# Antibody substitutions against an LRR 5 domain containing protein

The target is an LRR 5 domain containing protein from Cucujiformia: MLLKLGAIQIHNGFQFSLNKLDLSGTENAPVAVQDVRRFRNLRVLSLSRLSQQILSVEDFLEFGTDLEELKITFGHLQIIKNNAFKHVHGLKKLQLSDNKINNIENNAFVDISHSLVSLKLFHAFSSSVQNFPTEAIKTLSNLEELDISNNEIKNMPDTSFHFLKKLKRLSIQDNIIEIVYKGTFQVIINFMLI

The starting antibody Fv, with heavy (H:) and light (L:) chains each numbered sequentially and target residues left unprefixed, is: VH: EVQLQQSGTVLARPGASVKMSCKASGYTFTRHTMHWVKQRPGQGLEWIGTILPRYGDPSYNQKFKGKAKLTAVTSASTAYMEVSSLTNEDSAVYYCTRANKKLKIAFDYWGQGTSVTVSS VL: DVLMTQTPLSLPVSLGDQASISCRSSQSLLLLDGTNYLEWYLQKPGQSPKLLIYKVSNRFSGVPDRFSGSGSGTDFTLKISRVEAEDLGVYYCFQHSLYYTFGGGTKLEIK

The predicted pose of the binder on its target:
Amino acid sequence: MLLKLGAIQIHNGFQFSLNKLDLSGTENAPVAVQDVRRFRNLRVLSLSRLSQQILSVEDFLEFGTDLEELKITFGHLQIIKNNAFKHVHGLKKLQLSDNKINNIENNAFVDISHSLVSLKLFHAFSSSVQNFPTEAIKTLSNLEELDISNNEIKNMPDTSFHFLKKLKRLSIQDNIIEIVYKGTFQVIINFMLI
Amino acid sequence: EVQLQQSGTVLARPGASVKMSCKASGYTFTRHTMHWVKQRPGQGLEWIGTILPRYGDPSYNQKFKGKAKLTAVTSASTAYMEVSSLTNEDSAVYYCTRANKKLKIAFDYWGQGTSVTVSS
Amino acid sequence: DVLMTQTPLSLPVSLGDQASISCRSSQSLLLLDGTNYLEWYLQKPGQSPKLLIYKVSNRFSGVPDRFSGSGSGTDFTLKISRVEAEDLGVYYCFQHSLYYTFGGGTKLEIK
């Protein structure tokens, strides 16, 4: 029995032994996050060219808790819903670069708040997103790396990084930031500022 | 002014590999994604793949996965494509082209093309 | 699996005529935010393709206003109000709403 996954046909049973998967959507067989939900032992998942526009809790319902790294790049994501990562709460690294995100809901990352150490949002946003997503990011208390460079962010409150006490590397270059308040970087205790 | 300067014409034998270059100038190389496009003689355009120079992350058209390898050297502002196991079907002009991420344009500037001829 | 079908394959015109080129997608290109990522390119003989129109109807910098684009969803049109000699070549539509797909091309040529 063959499983279809994008343009790839996978023999039934293989889904229990694989821990790394790198997959691209094709013109013949689009790929969404839910198409890989049967791979319950994945530790690393990289998906590109997804047709999916909304990331939500339903996408990860059947995933195992072993997922540590997730990349969704070169895609069409627009909305990251509250609690989207509830079922993958051990996630350590998340990259959503080169998408069209116009909304990260305030509780989108709450379930990975203690596990996430790296968040990469390079070219991740629609040009309509001009505000630093403070509410979504502030709960990531163990975050060591944040990249929000090459977006159209204009407004960064002076509390933007207040709660990111473990931050070691910050990339915010190539935005349109108008004002940097003197308190903005005051709580960052690492040496990697742009 | 944005310019993408590609390496010169290649004559190759079947089974060989070719690595071609695309040197970018007039903009910050890491700000924009680079794409590669194939055009066989007298035929249309075919998207090969893309690379994020900042992270070196490639993504491929499934047809070209394993055939093409995309890399970038940010210190040299240069993207590379290697095409392996060459056959007559690989004889084409190969373009590099830049995405404009701010305007959300797939291909705003194009290189002049690299012609590859696989001897038959 | 978005297919992009252009019609006609060849469009003979006299200089000064209006030209109209159709591009149809096998799936809707309309995203949740109301955007269709559809572009038009012109490739003149011996040259690289050049961008004309992005997001259906926006002319790229330096593109004459005789070029206009329209459409939404699955049906898109490029119009040239008065064809000039420099407009001759092959026109490609391209979509990046769902993966990356070129149309097959339309050759604009003199009658």

Every structure and outcome here comes from computation rather than measurement.

## 1. H:Lys101, H:Lys102 and L:Tyr99

We begin with glutamate in place of H:Lys101 and tyrosine in place of H:Lys102 in CDR-H3, plus histidine in place of L:Tyr99 in CDR-L3. This mutant is predicted to bind worse than the starting design, our template. Neither docks reliably, so contacts cannot tell us why.

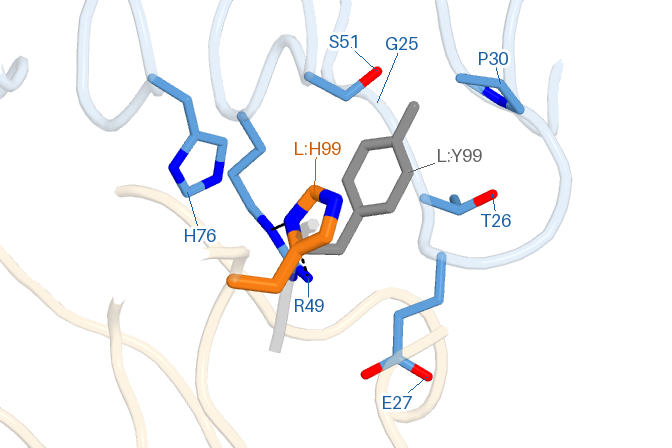
Histidine in place of L:Tyr99 near Arg49 and His76, with the old side chain gray, the new one orange and target residues blue. Dashes in these pictures mark polar contacts in a single prediction; the text follows the consensus of the predictions, so the two can differ.

## 2. H:Arg31 and L:Leu98

Next comes serine in place of H:Arg31 in CDR-H1, with phenylalanine in place of L:Leu98 in CDR-L3. The pair is computed to be unfavorable. We trade away a positive charge and add a ring, but the pose remains too uncertain to interpret.

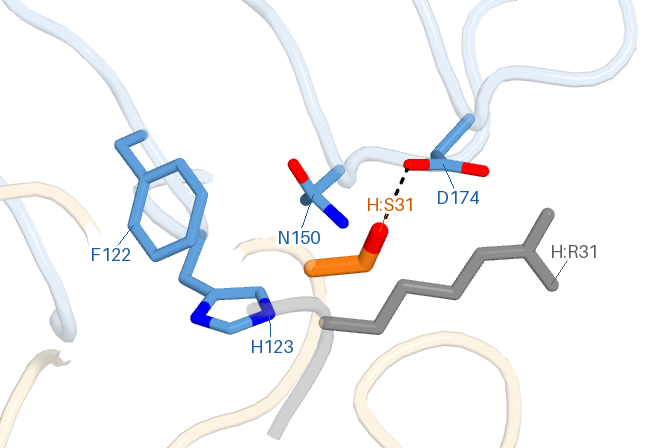
Serine in place of H:Arg31, with Asn150 and Asp174.

## 3. H:Thr30 and L:Tyr99

With isoleucine in place of H:Thr30 and phenylalanine in place of L:Tyr99, the mutant is predicted to bind worse. Each substitution removes a hydroxyl, though we have no dependable contacts to connect that with the result.

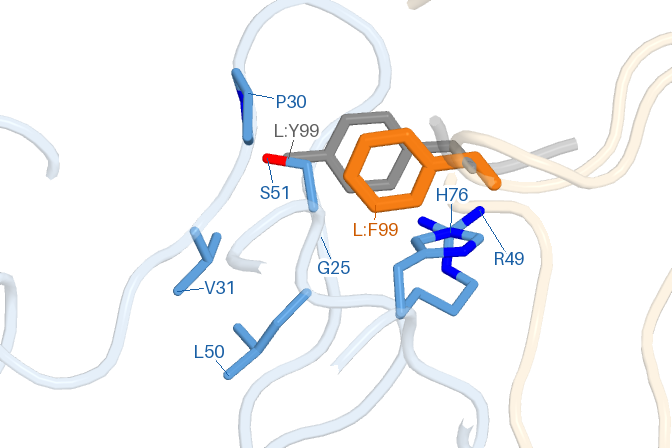
Phenylalanine in place of L:Tyr99, with Arg49 and His76.

## 4. H:Ile51, H:Leu52 and L:Leu32

Now take asparagine in place of H:Ile51 and phenylalanine in place of H:Leu52 in CDR-H2, with phenylalanine in place of L:Leu32 in CDR-L1. The combination is computed to be unfavorable. Its placement on the target is unresolved, and so is the cause.

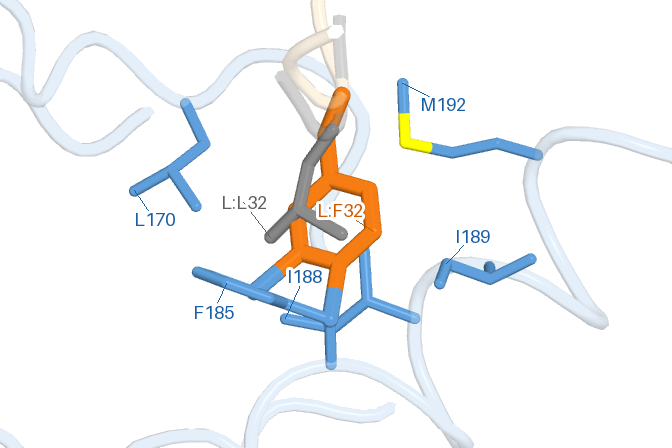
Phenylalanine in place of L:Leu32 near Phe185 and Ile188, with the old binder laid onto the new pose.

## 5. H:Arg31, L:Asp33 and L:Leu98

This mutant has tyrosine in place of H:Arg31, threonine in place of L:Asp33 and isoleucine in place of L:Leu98. It is predicted to bind worse, again without a trustworthy pose to explain it. The starting design remains the template.

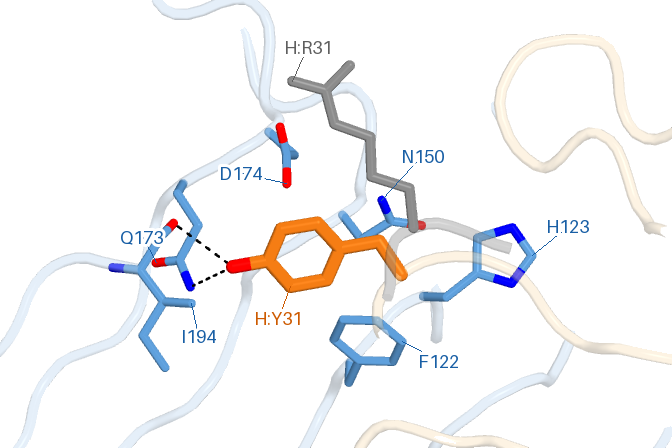
Tyrosine in place of H:Arg31, with Asn150 and Asp174.

## 6. H:Asp57 and H:Ile105

Consider glutamate in place of H:Asp57 in CDR-H2 and aspartate in place of H:Ile105 in CDR-H3. The mutant is predicted to bind far better and becomes the template.

We now have a pose to read. H:Glu57 forms a salt bridge with Lys71, on a target strand, and rests against Phe74. H:Asp105 hydrogen-bonds to His123, in a loop. Glutamate's extra methylene plausibly helps it reach the lysine, while aspartate offers an acceptor that isoleucine lacks. Since they arrive together, we cannot divide the credit.

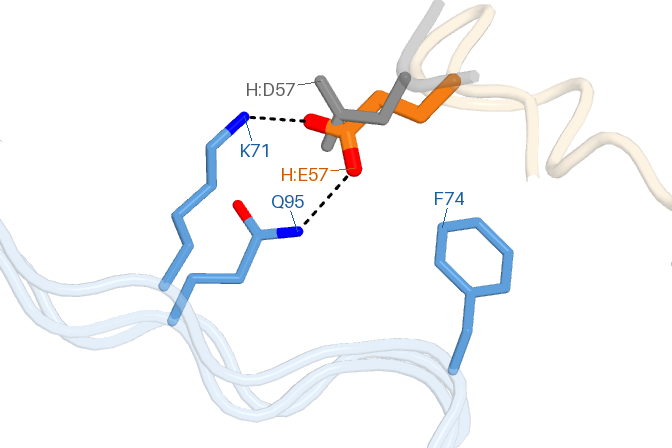
Glutamate in place of H:Asp57, with Lys71, Phe74 and Gln95.

## 7. L:Asp33

Serine in place of L:Asp33, on its own, is computed to be unfavorable. The aspartate lies against Gln78 and hydrogen-bonds to it through backbone and side chain. Serine touches Asn102 instead, and neighboring L:Leu32 exchanges its hold on Gln53 for packing against Gln78. The lost hydrogen bonds probably account for the cost.

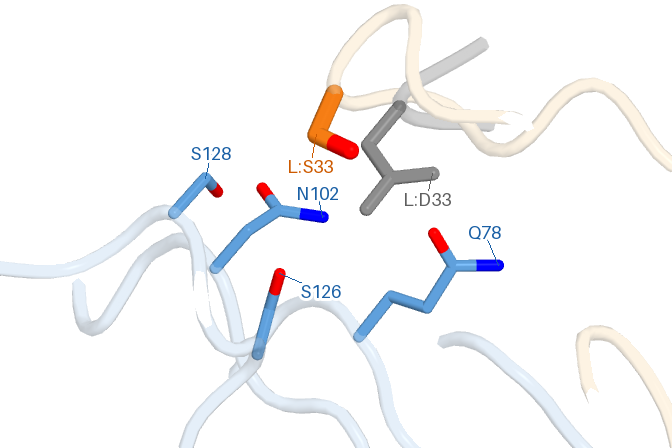
Serine in place of L:Asp33, with Gln78 and Asn102.

## 8. H:Ser59

What about proline in place of H:Ser59, in CDR-H2? It is predicted to bind worse. Both residues contact Phe74, but H:Glu57 leaves that ring, H:Arg31 loses its salt bridge to Asp174, and L:Leu32 loses its backbone bond to Gln78. Proline's rigid backbone may shift the fit more than new contacts, such as a salt bridge from L:Asp1 to Arg49, can repay.

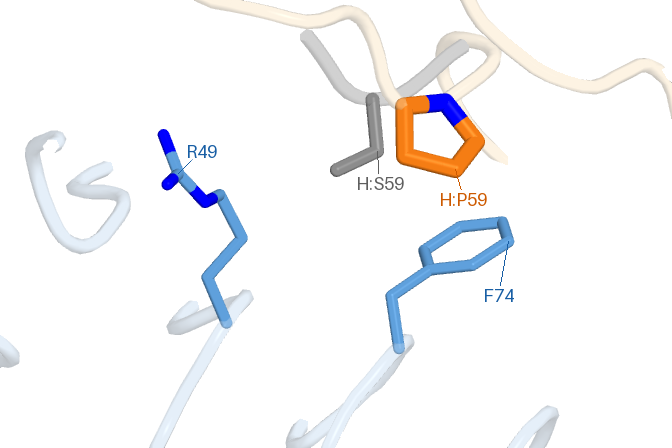
Proline in place of H:Ser59, with Arg49 and Phe74.

## 9. H:Lys101 and L:Leu98

Alanine in place of H:Lys101 with serine in place of L:Leu98 is computed to be strongly unfavorable, and the pose becomes uncertain. In the template, the lysine lies along His123 and Glu152, hydrogen-bonds to the Phe125 backbone, and bonds to Ser127 through its own backbone. The leucine covers Ser51 and His76. Shortening both likely removes support from separate patches.

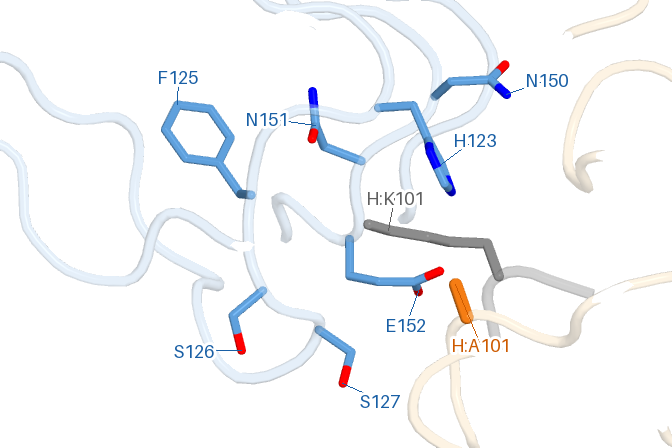
Alanine in place of H:Lys101, with His123, Phe125, Ser127 and Glu152.

## 10. H:Arg31, H:Thr33 and H:Lys101

Here we have aspartate in place of H:Arg31, serine in place of H:Thr33 and asparagine in place of H:Lys101. The mutant is predicted to bind far worse.

Where arginine formed a salt bridge with Asp174, aspartate puts like charges together. H:Ser33 loses threonine's faint contact with Asp98 and His123. H:Asn101 bonds to Asn150 and Asp174 but gives up the lysine's contacts. Repulsion and lost reach could both contribute.

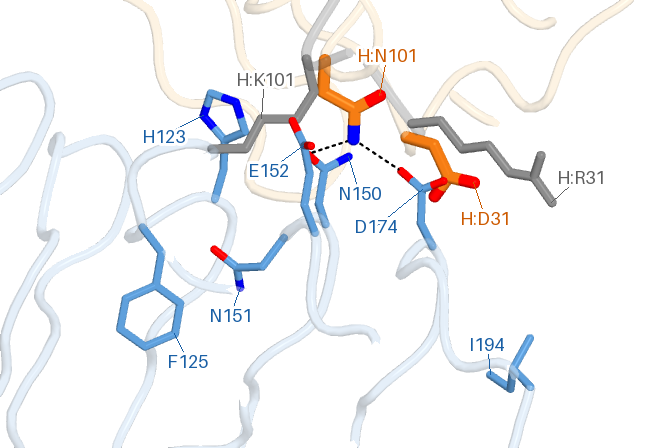
Asparagine in place of H:Lys101 and aspartate in place of H:Arg31, with His123, Asn150, Glu152 and Asp174.

## 11. H:Tyr55, L:Leu32 and L:Ser97

Leucine in place of H:Tyr55, glutamate in place of L:Leu32 and aspartate in place of L:Ser97 are together computed to be unfavorable. H:Leu55 still meets Phe122, but lacks the hydroxyl to bond with Asp147. L:Glu32 keeps its backbone bond to Gln78 while losing Gln53 and Ile54, a patch that may prefer a nonpolar partner. The backbone bond at L:97 moves from His76 to Lys100.

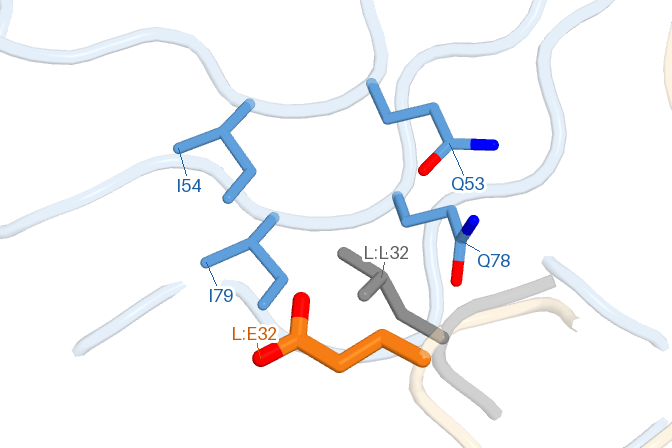
Glutamate in place of L:Leu32, with Gln53, Ile54 and Gln78.

## 12. L:Asp33 and L:Ser97

With asparagine in place of L:Asp33 and glutamine in place of L:Ser97, the mutant is predicted to bind far worse. The template's residues bond to Gln78 and His76 respectively, whereas the mutant has no reliable pose. The lost charge or the added bulk could be responsible.

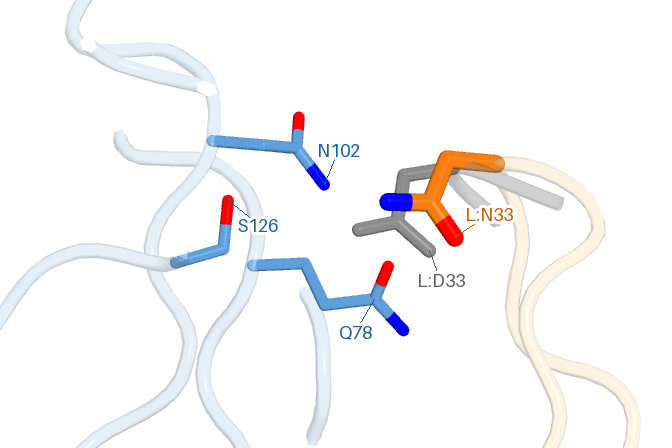
Asparagine in place of L:Asp33, with Gln78 and Asn102.

## 13. L:Leu98

Phenylalanine in place of L:Leu98, this time alone, is computed to be favorable, and we carry it forward. The ring keeps leucine's contact with His76 and lets go of Ser51. An aromatic face may suit the histidine, but the whole pose also shifts: H:Leu52 moves from Phe74 to His123 and Asn150, and Asp174 trades its salt bridge with H:Arg31 for a hydrogen bond with H:Thr30. Mutant 2 included this same substitution, so its partners and template evidently matter.

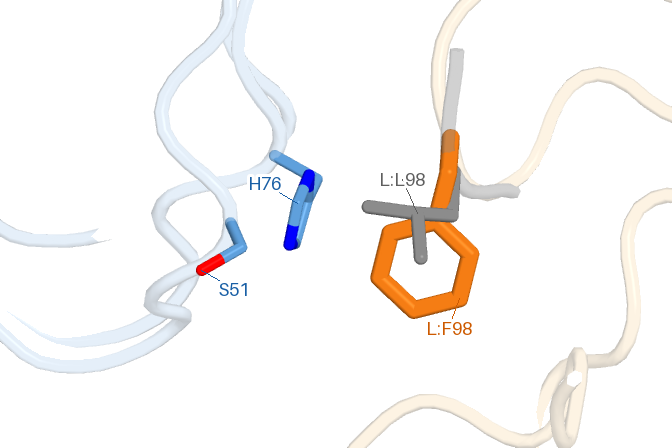
Phenylalanine in place of L:Leu98, with Ser51 and His76.

## 14. L:Leu31, L:Asp33 and L:Tyr99

Now we see tyrosine in place of L:Leu31, serine in place of L:Asp33 and glutamine in place of L:Tyr99. The set is computed to be strongly unfavorable and no longer docks convincingly. In the template, the leucine lies against Gln53 and Lys100, the aspartate holds Gln78, and the tyrosine rests on Arg49. This serine was already costly alone, and the other substitutions may compound the loss.

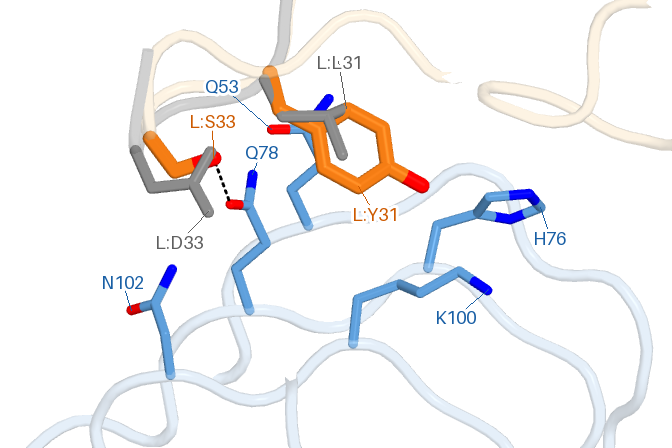
Tyrosine in place of L:Leu31 and serine in place of L:Asp33, with Gln53, Gln78 and Lys100.

## 15. H:Thr33, L:Leu30 and L:His96

Take histidine in place of H:Thr33, valine in place of L:Leu30 and asparagine in place of L:His96. This mutant is predicted to bind better and becomes the template.

Threonine only brushed His123, whereas histidine fits against Phe74 and His123 and hydrogen-bonds to Asp98. A polar ring can serve both purposes. L:Val30 still just grazes Gln53, and L:Asn96 keeps the backbone bond to Lys100. Elsewhere, H:Tyr55 regains Asp147 and H:Lys101 regains His123 and Phe125. The histidine is the likeliest contributor, though no mutant isolates it.

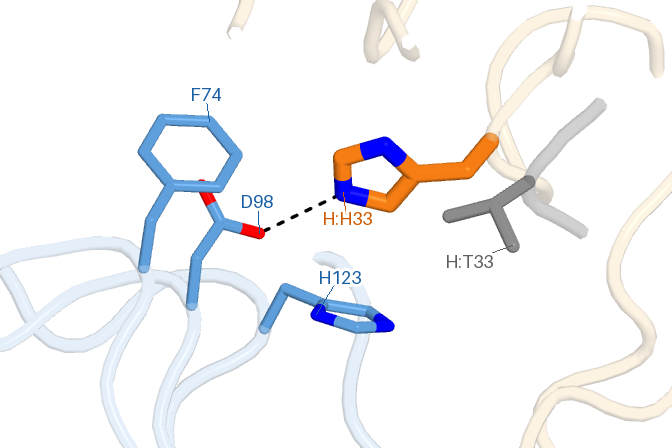
Histidine in place of H:Thr33, with Phe74, Asp98 and His123.

## 16. H:Thr28, L:Ser97 and L:Phe98

With alanine in place of H:Thr28, alanine in place of L:Ser97 and aspartate in place of L:Phe98, the mutant is predicted to bind far worse. H:Ala28 loses a marginal contact with Asp174, and L:Ala97, like serine, skims His76 and Lys100. L:Asp98 still touches His76 and even gains a salt bridge to Arg49. However, CDR-H3 loses hydrogen bonds to Ser126 and Ser127, and L:Asp33 stops packing against Gln78. The new bridge apparently cannot offset those losses and the missing ring.

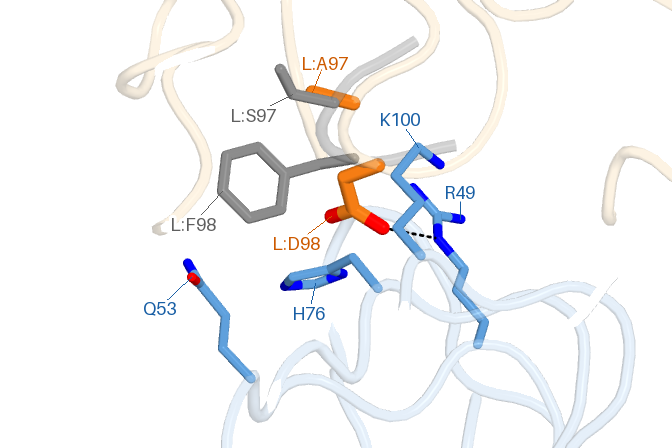
Aspartate in place of L:Phe98 and alanine in place of L:Ser97, with Arg49, His76 and Lys100.

## What this target wants

The best design is mutant 15, predicted to bind far better than the start, with a confidently modelled interface. It carries H:His33, H:Glu57, H:Asp105, L:Val30, L:Asn96 and L:Phe98.

Its sequence is: VH: EVQLQQSGTVLARPGASVKMSCKASGYTFTRHHMHWVKQRPGQGLEWIGTILPRYGEPSYNQKFKGKAKLTAVTSASTAYMEVSSLTNEDSAVYYCTRANKKLKDAFDYWGQGTSVTVSS VL: DVLMTQTPLSLPVSLGDQASISCRSSQSLVLLDGTNYLEWYLQKPGQSPKLLIYKVSNRFSGVPDRFSGSGSGTDFTLKISRVEAEDLGVYYCFQNSFYYTFGGGTKLEIK

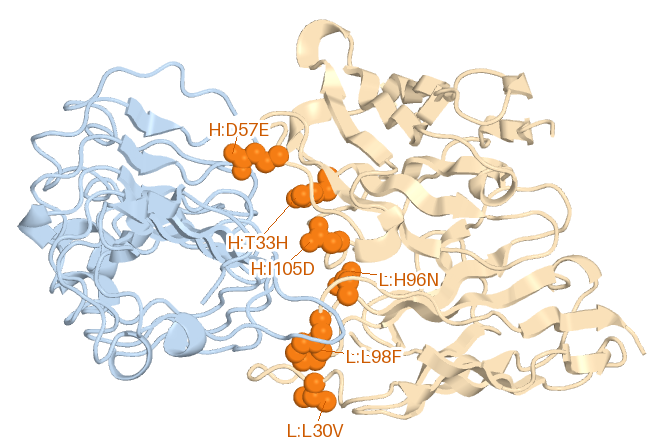
The final complex, with the target pale blue, the binder pale orange and side chains that differ from the start as orange spheres.

On the heavy chain, the predictions favor a long acid at H:57 for Lys71, an acceptor at H:105 for His123, and a polar ring at H:33 among Phe74, Asp98 and His123. They support keeping long, positive side chains at H:31 and H:101 near Glu152 and Asp174, and tyrosine at H:55 for Phe122 and Asp147.

On the light chain, they favor an aromatic ring at L:98 against His76, aspartate at L:33 for Gln78, leucines at L:31 and L:32 around Gln53, and tyrosine at L:99 against Arg49.

They argue against serine at L:33 and proline at H:59. Less firmly, because these substitutions come in groups, they disfavor an acid at H:31 or L:32, a shortened H:101, and small polar residues at L:98.